The target is a MarR family transcriptional regulator from Burkholderiaceae.

Target sequence: MRGVGQLYDQALAPAGINAAQYNLLKTVEKLGAPTQSELAADIVMNLSALGHTLKPLIRDGWVLLDKDPADGRRRLITLSPNGRAKLKEAQRLWKPTQRRFERVLGANPTKELLALLDHLASQDFNEAFADRS

Starting minibinder sequence: SRSRYERAMERLMELFEEFIEKLGIDVDDLEPALQFILAAFDGASPERARIARIALDRFRERRAR

This is the structural model for those sequences.
Amino acid sequence: MRGVGQLYDQALAPAGINAAQYNLLKTVEKLGAPTQSELAADIVMNLSALGHTLKPLIRDGWVLLDKDPADGRRRLITLSPNGRAKLKEAQRLWKPTQRRFERVLGANPTKELLALLDHLASQDFNEAFADRS
Amino acid sequence: SRSRYERAMERLMELFEEFIEKLGIDVDDLEPALQFILAAFDGASPERARIARIALDRFRERRAR
């Protein structure tokens, strides 16, 4: 059986983007004008993979990279109007695949995932402070 | 020493095995699957992503043995 990334790529093929590109466009829209570091921190992706994924999006004019006016050494990532239109098209194509994932995974394992992540984040601080044995 | 943290981390890695089975994917596809799950269920955040990366690294190391 093919991987999850391939299922996403098949659903998104009519929009001409892959799943990593879709996730990145969606996250840029959510964050507004993030740096690459802020974007990488919000998704499960290393900086090298992020740079590779960004390059074709910038080339195609969907993502813009500009200097931060408050700090010229920083670059801010934004969606162009064409990038927003592409994201909207991809969201429509993705929706049936999302519904399939919701059916396959079920509500309980998904809720448990989110709760475990939150619990570990709070415990990570406490354990780092208290772990002396 | 053992802690609630380690038990929760173990449970999370068990959940990763469940996701691999339910989705019919390889372990190499788990990272992009988690990206999509978090995004799809409106659960993405820097703190959740940080923990997910830690758990993924431990999960891969364990399976590589």

Every structure and every effect on binding described here comes from computation rather than experiment.

The first candidate changes the binder's tyrosine 5 to asparagine, alanine 8 to asparagine and phenylalanine 36 to tyrosine, and predicted binding is essentially unchanged. Position 5 gives up a hydrogen bond to target Asp124 while Asn8 gains one to target His119, possibly an even trade. Tyr36 keeps the old ring's contacts with target Val4, Tyr8 and Ala19. The starting design is retained.

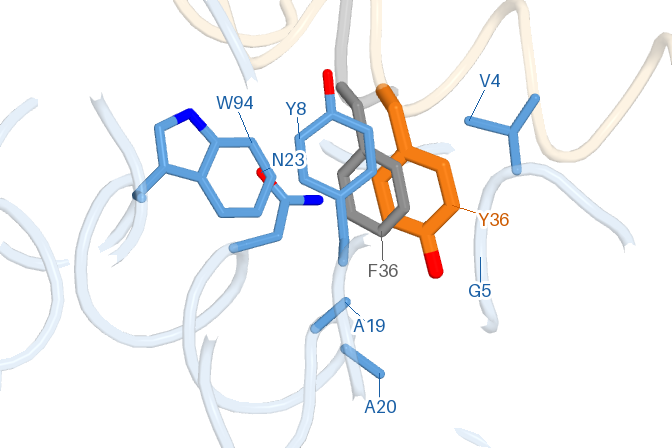
Phenylalanine 36 to tyrosine, with the old side chain gray, the new one orange, and target residues, including Val4, Tyr8 and Ala19, blue. Each close-up shows one of several predicted models, with close polar atoms joined by dashes; only those that persist from model to model count as bonds in the text.

Changing isoleucine 25 to serine and isoleucine 51 to valine scores about level with the start, and neither substitution is kept. In the loop after the binder's helix 1, Ser25 replaces packing with a hydrogen bond to the backbone of target Val4. In helix 3, valine still reaches target Leu117, Leu120 and Ala121, suggesting that isoleucine's extra carbon is dispensable.

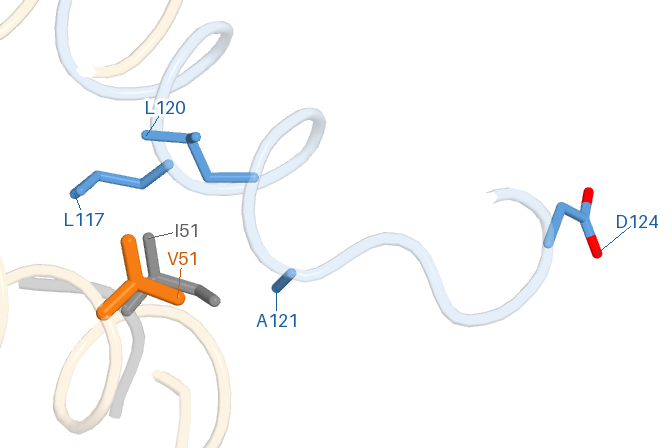
Isoleucine 51 to valine, beside target Leu117, Leu120 and Ala121.

A candidate with lysine 22 to tryptophan and serine 45 to arginine is predicted to bind worse. Lys22, in helix 1, lies against target Val104 and Leu105 and hydrogen bonds to the latter's backbone, whereas tryptophan keeps only the Leu105 packing. Binder position 45 stays peripheral, so the lost lysine contacts are the likelier cause.

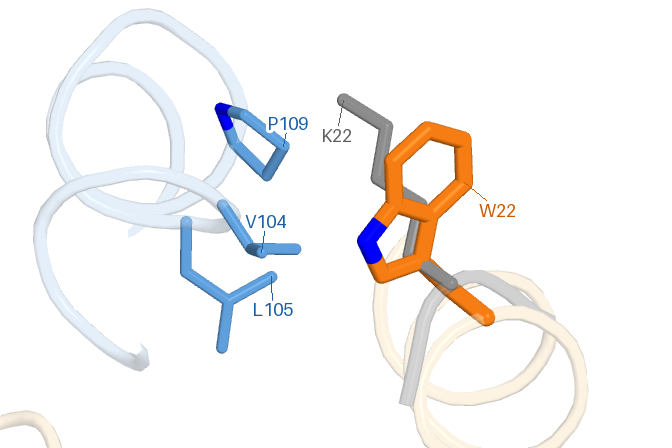
Lysine 22 to tryptophan, near target Val104, Leu105 and Pro109.

With tyrosine 5 to asparagine and arginine 53 to isoleucine, predicted binding is about the same, and the start remains the best design so far. Asn5 hydrogen bonds to target His119 instead of Asp124. Ile53 loses arginine's bond to the backbone of target Ile43, which apparently contributes little or is offset.

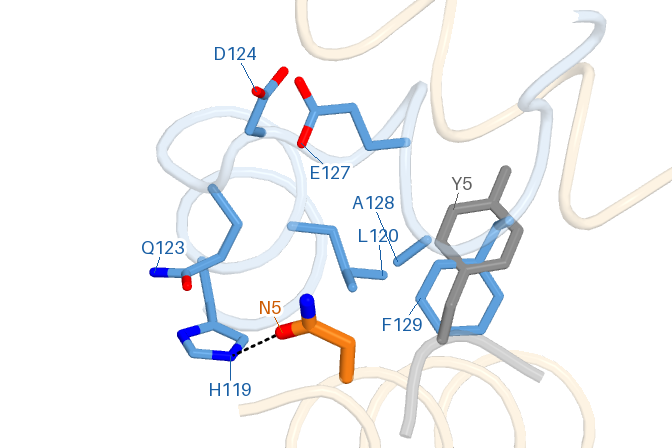
Tyrosine 5 to asparagine, with target His119, Leu120, Gln123 and Asp124.

The combination of tyrosine 5 to histidine, phenylalanine 36 to methionine and alanine 44 to glutamate is computed to be roughly neutral and is not adopted. His5 still meets target Leu120, and flexible Met36 keeps target Val4 and Tyr8 while exchanging Ala19 for Trp94. Binder residue 44 bonds to target Lys30 through its backbone, an interaction that survives the new side chain.

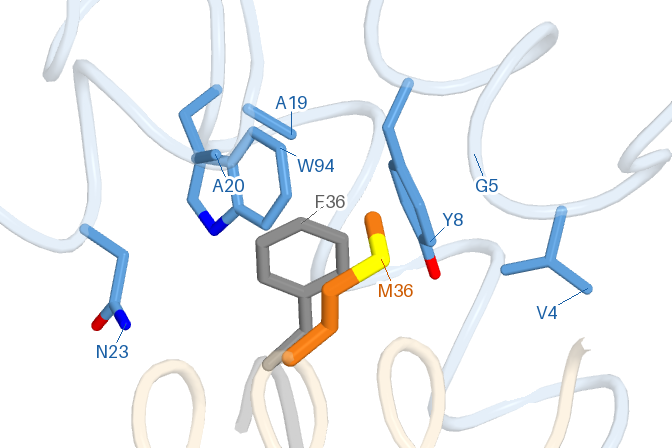
Phenylalanine 36 to methionine, among target Val4, Tyr8 and Trp94.

Changing phenylalanine 36 to aspartate, alanine 39 to isoleucine and isoleucine 51 to valine improves predicted binding. The binder shifts, and Asp36, in helix 2, hydrogen bonds to target Tyr8 and Trp94 and forms a salt bridge with target Lys26, using polar groups that a phenyl ring cannot supply. Ile39 rests against that lysine in place of a backbone hydrogen bond. Val51 keeps the same partners, so the gain probably arises in helix 2, although no substitution is isolated. All three are carried forward.

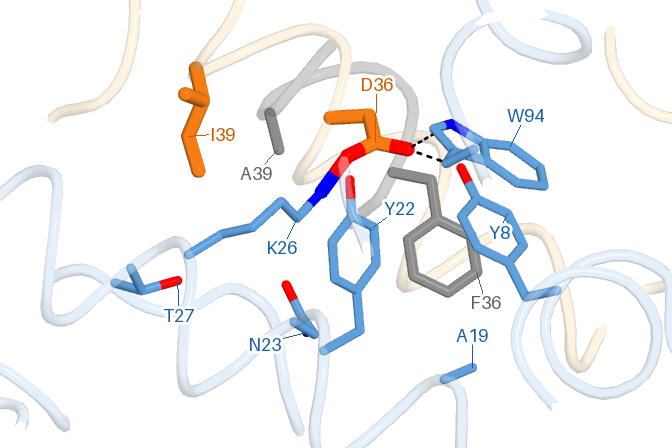
Phenylalanine 36 to aspartate and alanine 39 to isoleucine, with target Tyr8, Lys26 and Trp94.

The next candidate, with aspartate 29 to asparagine, alanine 44 to asparagine and alanine 49 to arginine, scores below the best design so far. Asp29 had touched target Leu7 and Tyr8 and bonded to the Leu7 backbone, but the binder moves and Asn29 finds no stable partner. Arg49 meets target Val44 rather than Asp42, and binder Asn44 remains marginal. Weaker anchoring at the start of helix 2 may explain the decline.

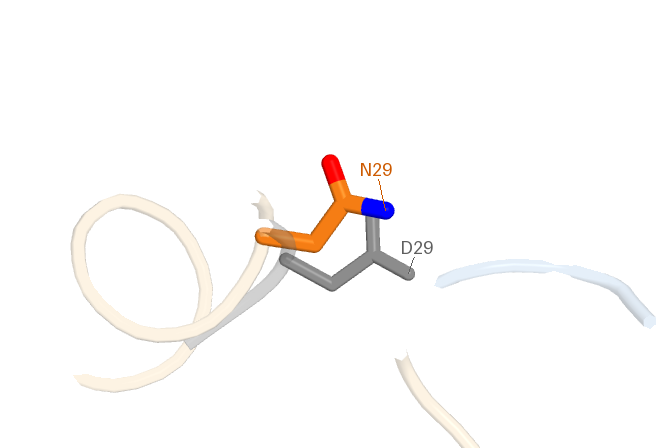
Aspartate 29 to asparagine, with the old binder laid onto the new pose and no target residue near enough to draw.

Changing isoleucine 37 to phenylalanine and alanine 40 to glycine is computed to be favorable, and both substitutions are kept. Where Ile37 touched only target Leu105, Phe37 in the repositioned binder lies among target Gln98, Phe101, Glu102, Leu105, Thr110 and Leu113, and its backbone bonds to Gln98. The ring plausibly fills a largely nonpolar pocket. Gly40 makes little contact, though it may make room for the new fit.

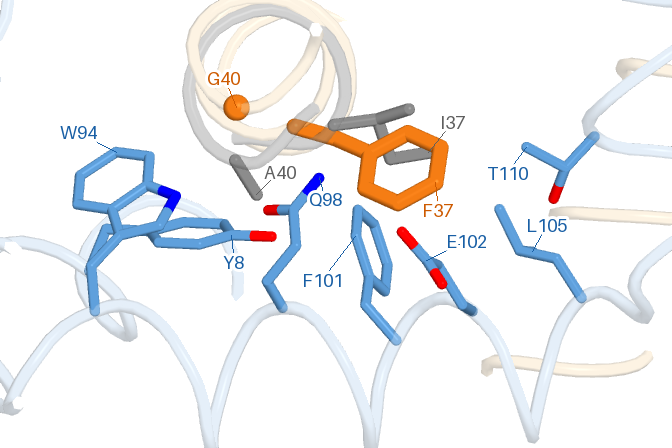
Isoleucine 37 to phenylalanine and alanine 40 to glycine, with target Gln98, Phe101 and Leu105 and the old binder laid onto the new pose.

With leucine 12 to alanine, aspartate 29 to proline and arginine 48 to aspartate, predicted binding is greatly reduced. The complex cannot be modelled reliably, so only the old contacts offer clues. Leu12 had covered target Leu116 and Leu117, while Arg48 lay along target Leu114 and Leu117 and paired with Asp118. Shortening the leucine and placing an acid opposite an acid could both be costly.

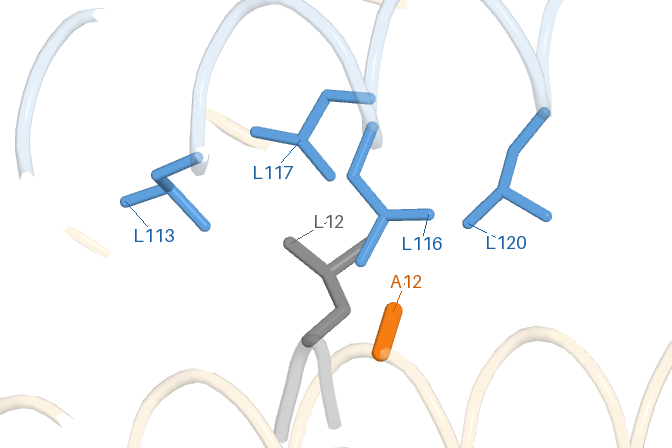
Leucine 12 to alanine, with target Leu113, Leu116, Leu117 and Leu120.

A candidate carrying leucine 38 to tyrosine, isoleucine 39 to tryptophan and glutamate 47 to tryptophan is predicted to bind far worse. Tyr38 loses target Leu117, and Trp39 leaves target Tyr22 and Trp94 for Lys30 and Ile43, although Trp47 still meets target Ala121. The binder is displaced and its Phe37 no longer bonds to target Gln98, suggesting that the added bulk does not fit.

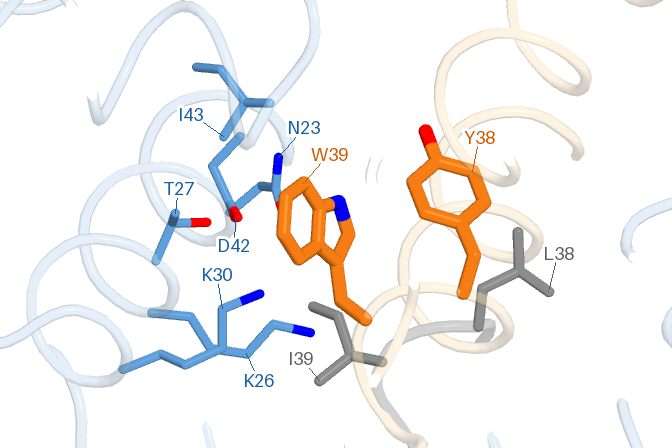
Isoleucine 39 to tryptophan and leucine 38 to tyrosine, with target Asn23, Lys30 and Ile43 and the old binder laid onto the new pose.

Together, arginine 2 to aspartate, glycine 40 to asparagine and proline 46 to isoleucine score far below the best design so far. Asp2 gains target Phe125 and Asn40 gains target Trp94, while Ile46 loses target Val44. Binder Phe37 also parts from target Leu105 and Leu113. A larger residue at position 40 may loosen the ring's fit, but the three effects cannot be separated.

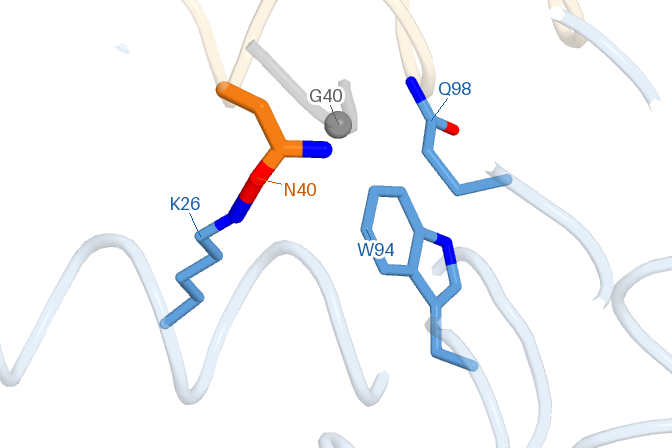
Glycine 40 to asparagine, beside target Lys26, Trp94 and Gln98.

Changing leucine 12 to tyrosine and arginine 48 to lysine is computed to be strongly unfavorable. Tyr12 reaches more of the target's leucines, and Lys48 keeps the salt bridge to target Asp118 while losing Leu114. However, binder Leu15 and Phe19 lose target Pro109, and binder Leu38 loses target Leu117. The larger ring may hold the helices apart, gaining contacts at its neighbors' expense.

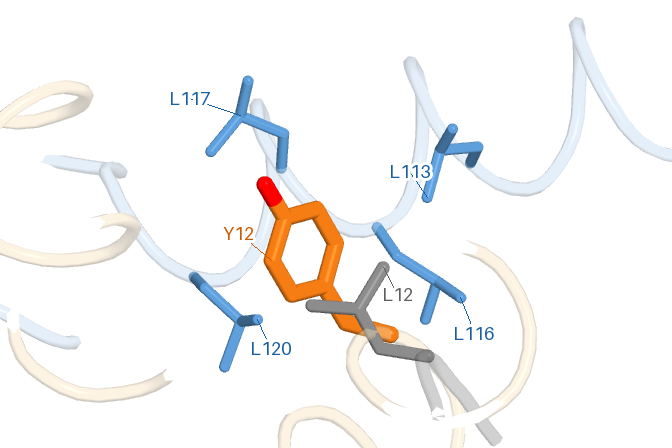
Leucine 12 to tyrosine, against target Leu113, Leu116, Leu117 and Leu120.

With arginine 4 to glutamate, isoleucine 25 to threonine and aspartate 29 to glutamate, the candidate is predicted to bind better and becomes the best design so far. Asp29 had only grazed target Arg2, whereas the longer Glu29 hydrogen bonds to the backbone of target Gly5. Thr25 preserves the contact with target Val4, and binder Glu4 is marginal. The added reach is a plausible cause, alongside a new contact between binder Phe37 and target Tyr8.

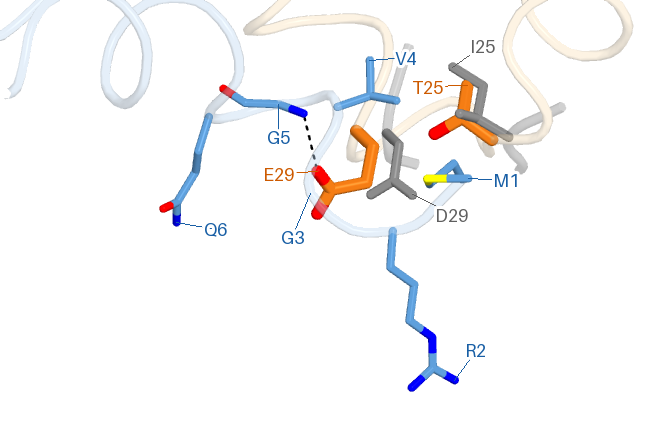
Aspartate 29 to glutamate and isoleucine 25 to threonine, along target Met1 through Gln6.

Arginine 2 to threonine, tyrosine 5 to tryptophan and leucine 15 to alanine sharply reduce predicted binding. Binder positions 2 and 5 both lose target Phe129. Ala15 is too short to replace leucine against target Pro109, Glu112 and Leu113, and nearby binder Phe19 loses target Leu105 and Pro109. Helix 1 thus appears to loosen along much of its length.

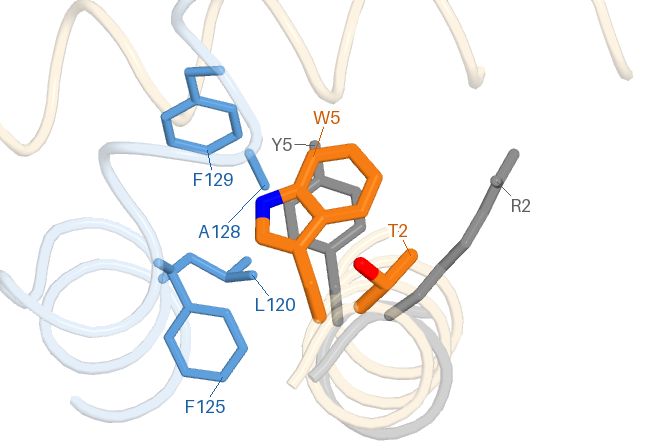
Tyrosine 5 to tryptophan and arginine 2 to threonine, with target Leu120, Phe125 and Phe129.

A candidate with arginine 2 to proline, phenylalanine 19 to methionine and phenylalanine 37 to isoleucine scores far below the best design so far. Of the pocket that the ring occupied, Ile37 retains only target Phe101. Met19 loses target Pro109, and Pro2 loses target Phe129. The result agrees with the earlier gain that accompanied Phe37, without isolating it.

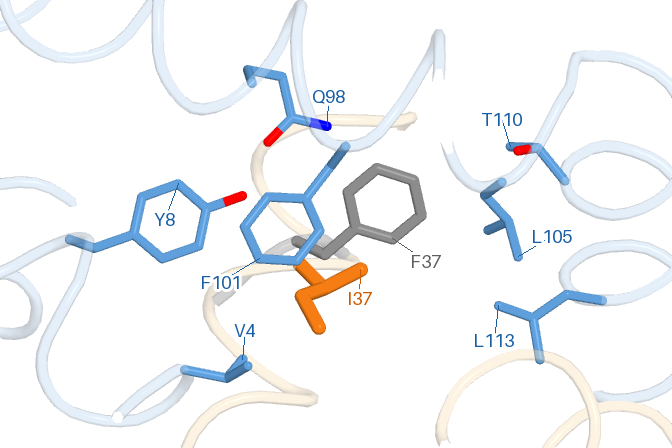
Phenylalanine 37 to isoleucine, among target Phe101, Leu105 and Leu113.

Changing serine 1 to methionine, phenylalanine 37 to tyrosine and phenylalanine 41 to glutamate is computed to be highly unfavorable. Tyr37 gains a hydrogen bond to target Glu102 but loses Tyr8, Leu105 and Leu113, as though its hydroxyl draws the ring from the nonpolar surface. Glu41 gives up phenylalanine's contacts with target Glu102, Thr110 and Leu114, perhaps repelled by that glutamate. Binder Met1 makes no lasting contact.

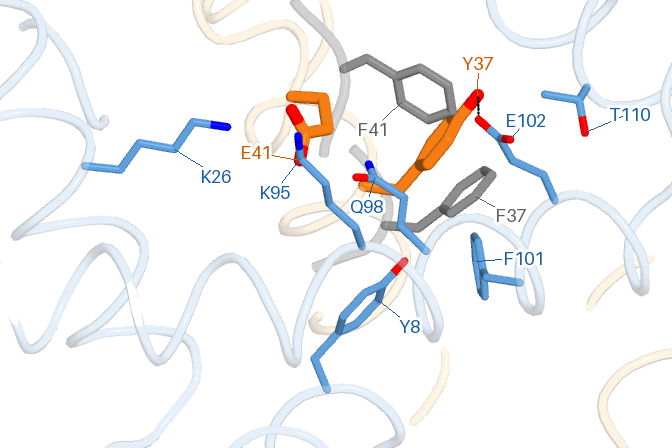
Phenylalanine 37 to tyrosine and phenylalanine 41 to glutamate, with target Gln98, Phe101, Glu102 and Thr110.

Arginine 2 to proline and tyrosine 5 to isoleucine leave predicted binding about unchanged and are not carried forward. Ile5 keeps target Leu120, Phe125 and Phe129, so a ring seems unnecessary here. Pro2 again loses contact with the target, and its tolerance suggests that the earlier large drop involving it came from binder positions 19, 37 or both.

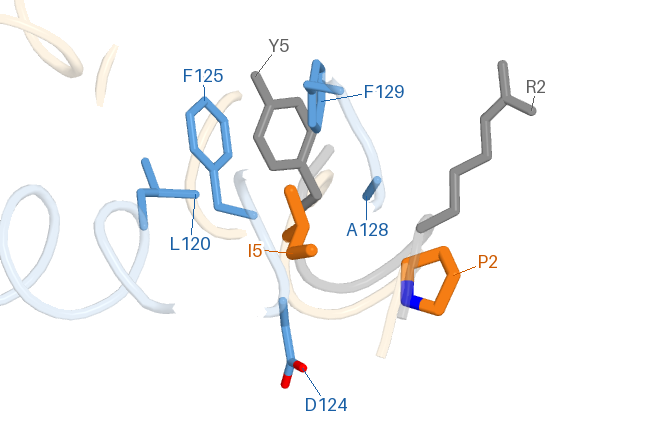
Tyrosine 5 to isoleucine and arginine 2 to proline, near target Leu120, Phe125 and Phe129.

A candidate combining leucine 23 to tryptophan, proline 32 to aspartate and isoleucine 39 to serine is predicted to bind much worse. At the end of helix 1, Trp23 exchanges target Phe101 and Leu105 for Val4, Leu7 and Val104, perhaps because it is too large for leucine's place. Asp32 loses proline's contact with target Gly5. Ser39 hydrogen bonds to target Asn23 but no longer covers the rings of target Tyr22 and Trp94, so lost nonpolar packing at several sites may share the cost.

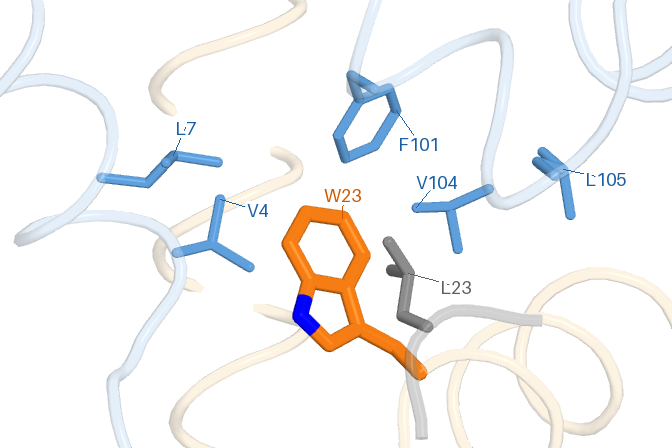
Leucine 23 to tryptophan, among target Val4, Leu7, Phe101, Val104 and Leu105.

Alanine 8 to asparagine, phenylalanine 41 to glutamine and proline 46 to alanine score about level with the best design so far and are not adopted. Asn8 adds a hydrogen bond to target Gln123, Gln41 retains only target Leu114, and Ala46 keeps target Val44 but loses Asp42. Gains may balance losses, but position 41 apparently does not require an aromatic ring.

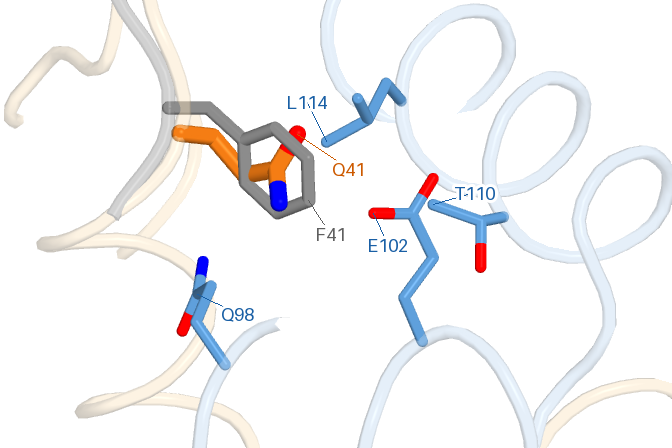
Phenylalanine 41 to glutamine, with target Gln98, Glu102, Thr110 and Leu114.

The best design overall carries Glu4, Thr25, Glu29, Asp36, Phe37, Ile39, Gly40 and Val51. It is predicted to bind far better than the start, and its interface is modelled with confidence.

Final minibinder sequence: SRSEYERAMERLMELFEEFIEKLGTDVDELEPALQDFLIGFDGASPERARVARIALDRFRERRAR

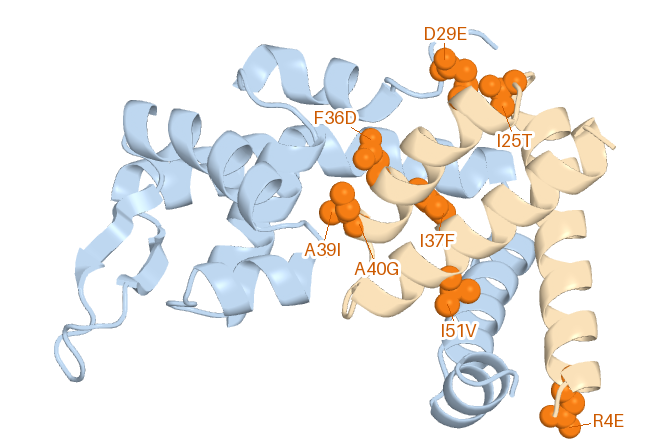
The whole final complex, with the target pale blue, the binder pale orange and the side chains that differ from the start as orange spheres.

The predictions favor a binder whose helix 2 sets Phe37 among target Phe101, Leu105 and Leu113, with Ile39 against target Tyr22 and Trp94 and a very small residue at position 40. Binder Asp36 and Glu29 also accompany gains, although the final model shows Asp36 only packing against target Tyr8 and Trp94, close to the like charge of target Asp9. Along helix 1, the favored side chains are nonpolar and closely fitted, with Leu12, Leu15, Phe19 and Leu23 covering the target from Phe101 to Leu117, while Lys22 bonds to the backbone of target Leu105. In helix 3, Arg48 supplies both packing and a charge opposite target Asp118. Binder positions 5 and 51 appear more permissive.

Because the substitutions come in groups, each of these preferences is an inference. Taken together, the predictions argue against larger aromatic residues at binder positions 12, 22, 23, 38 and 39, against shortening positions 12, 15 and 39, against acids at positions 41 and 48, and against isoleucine or tyrosine in place of Phe37.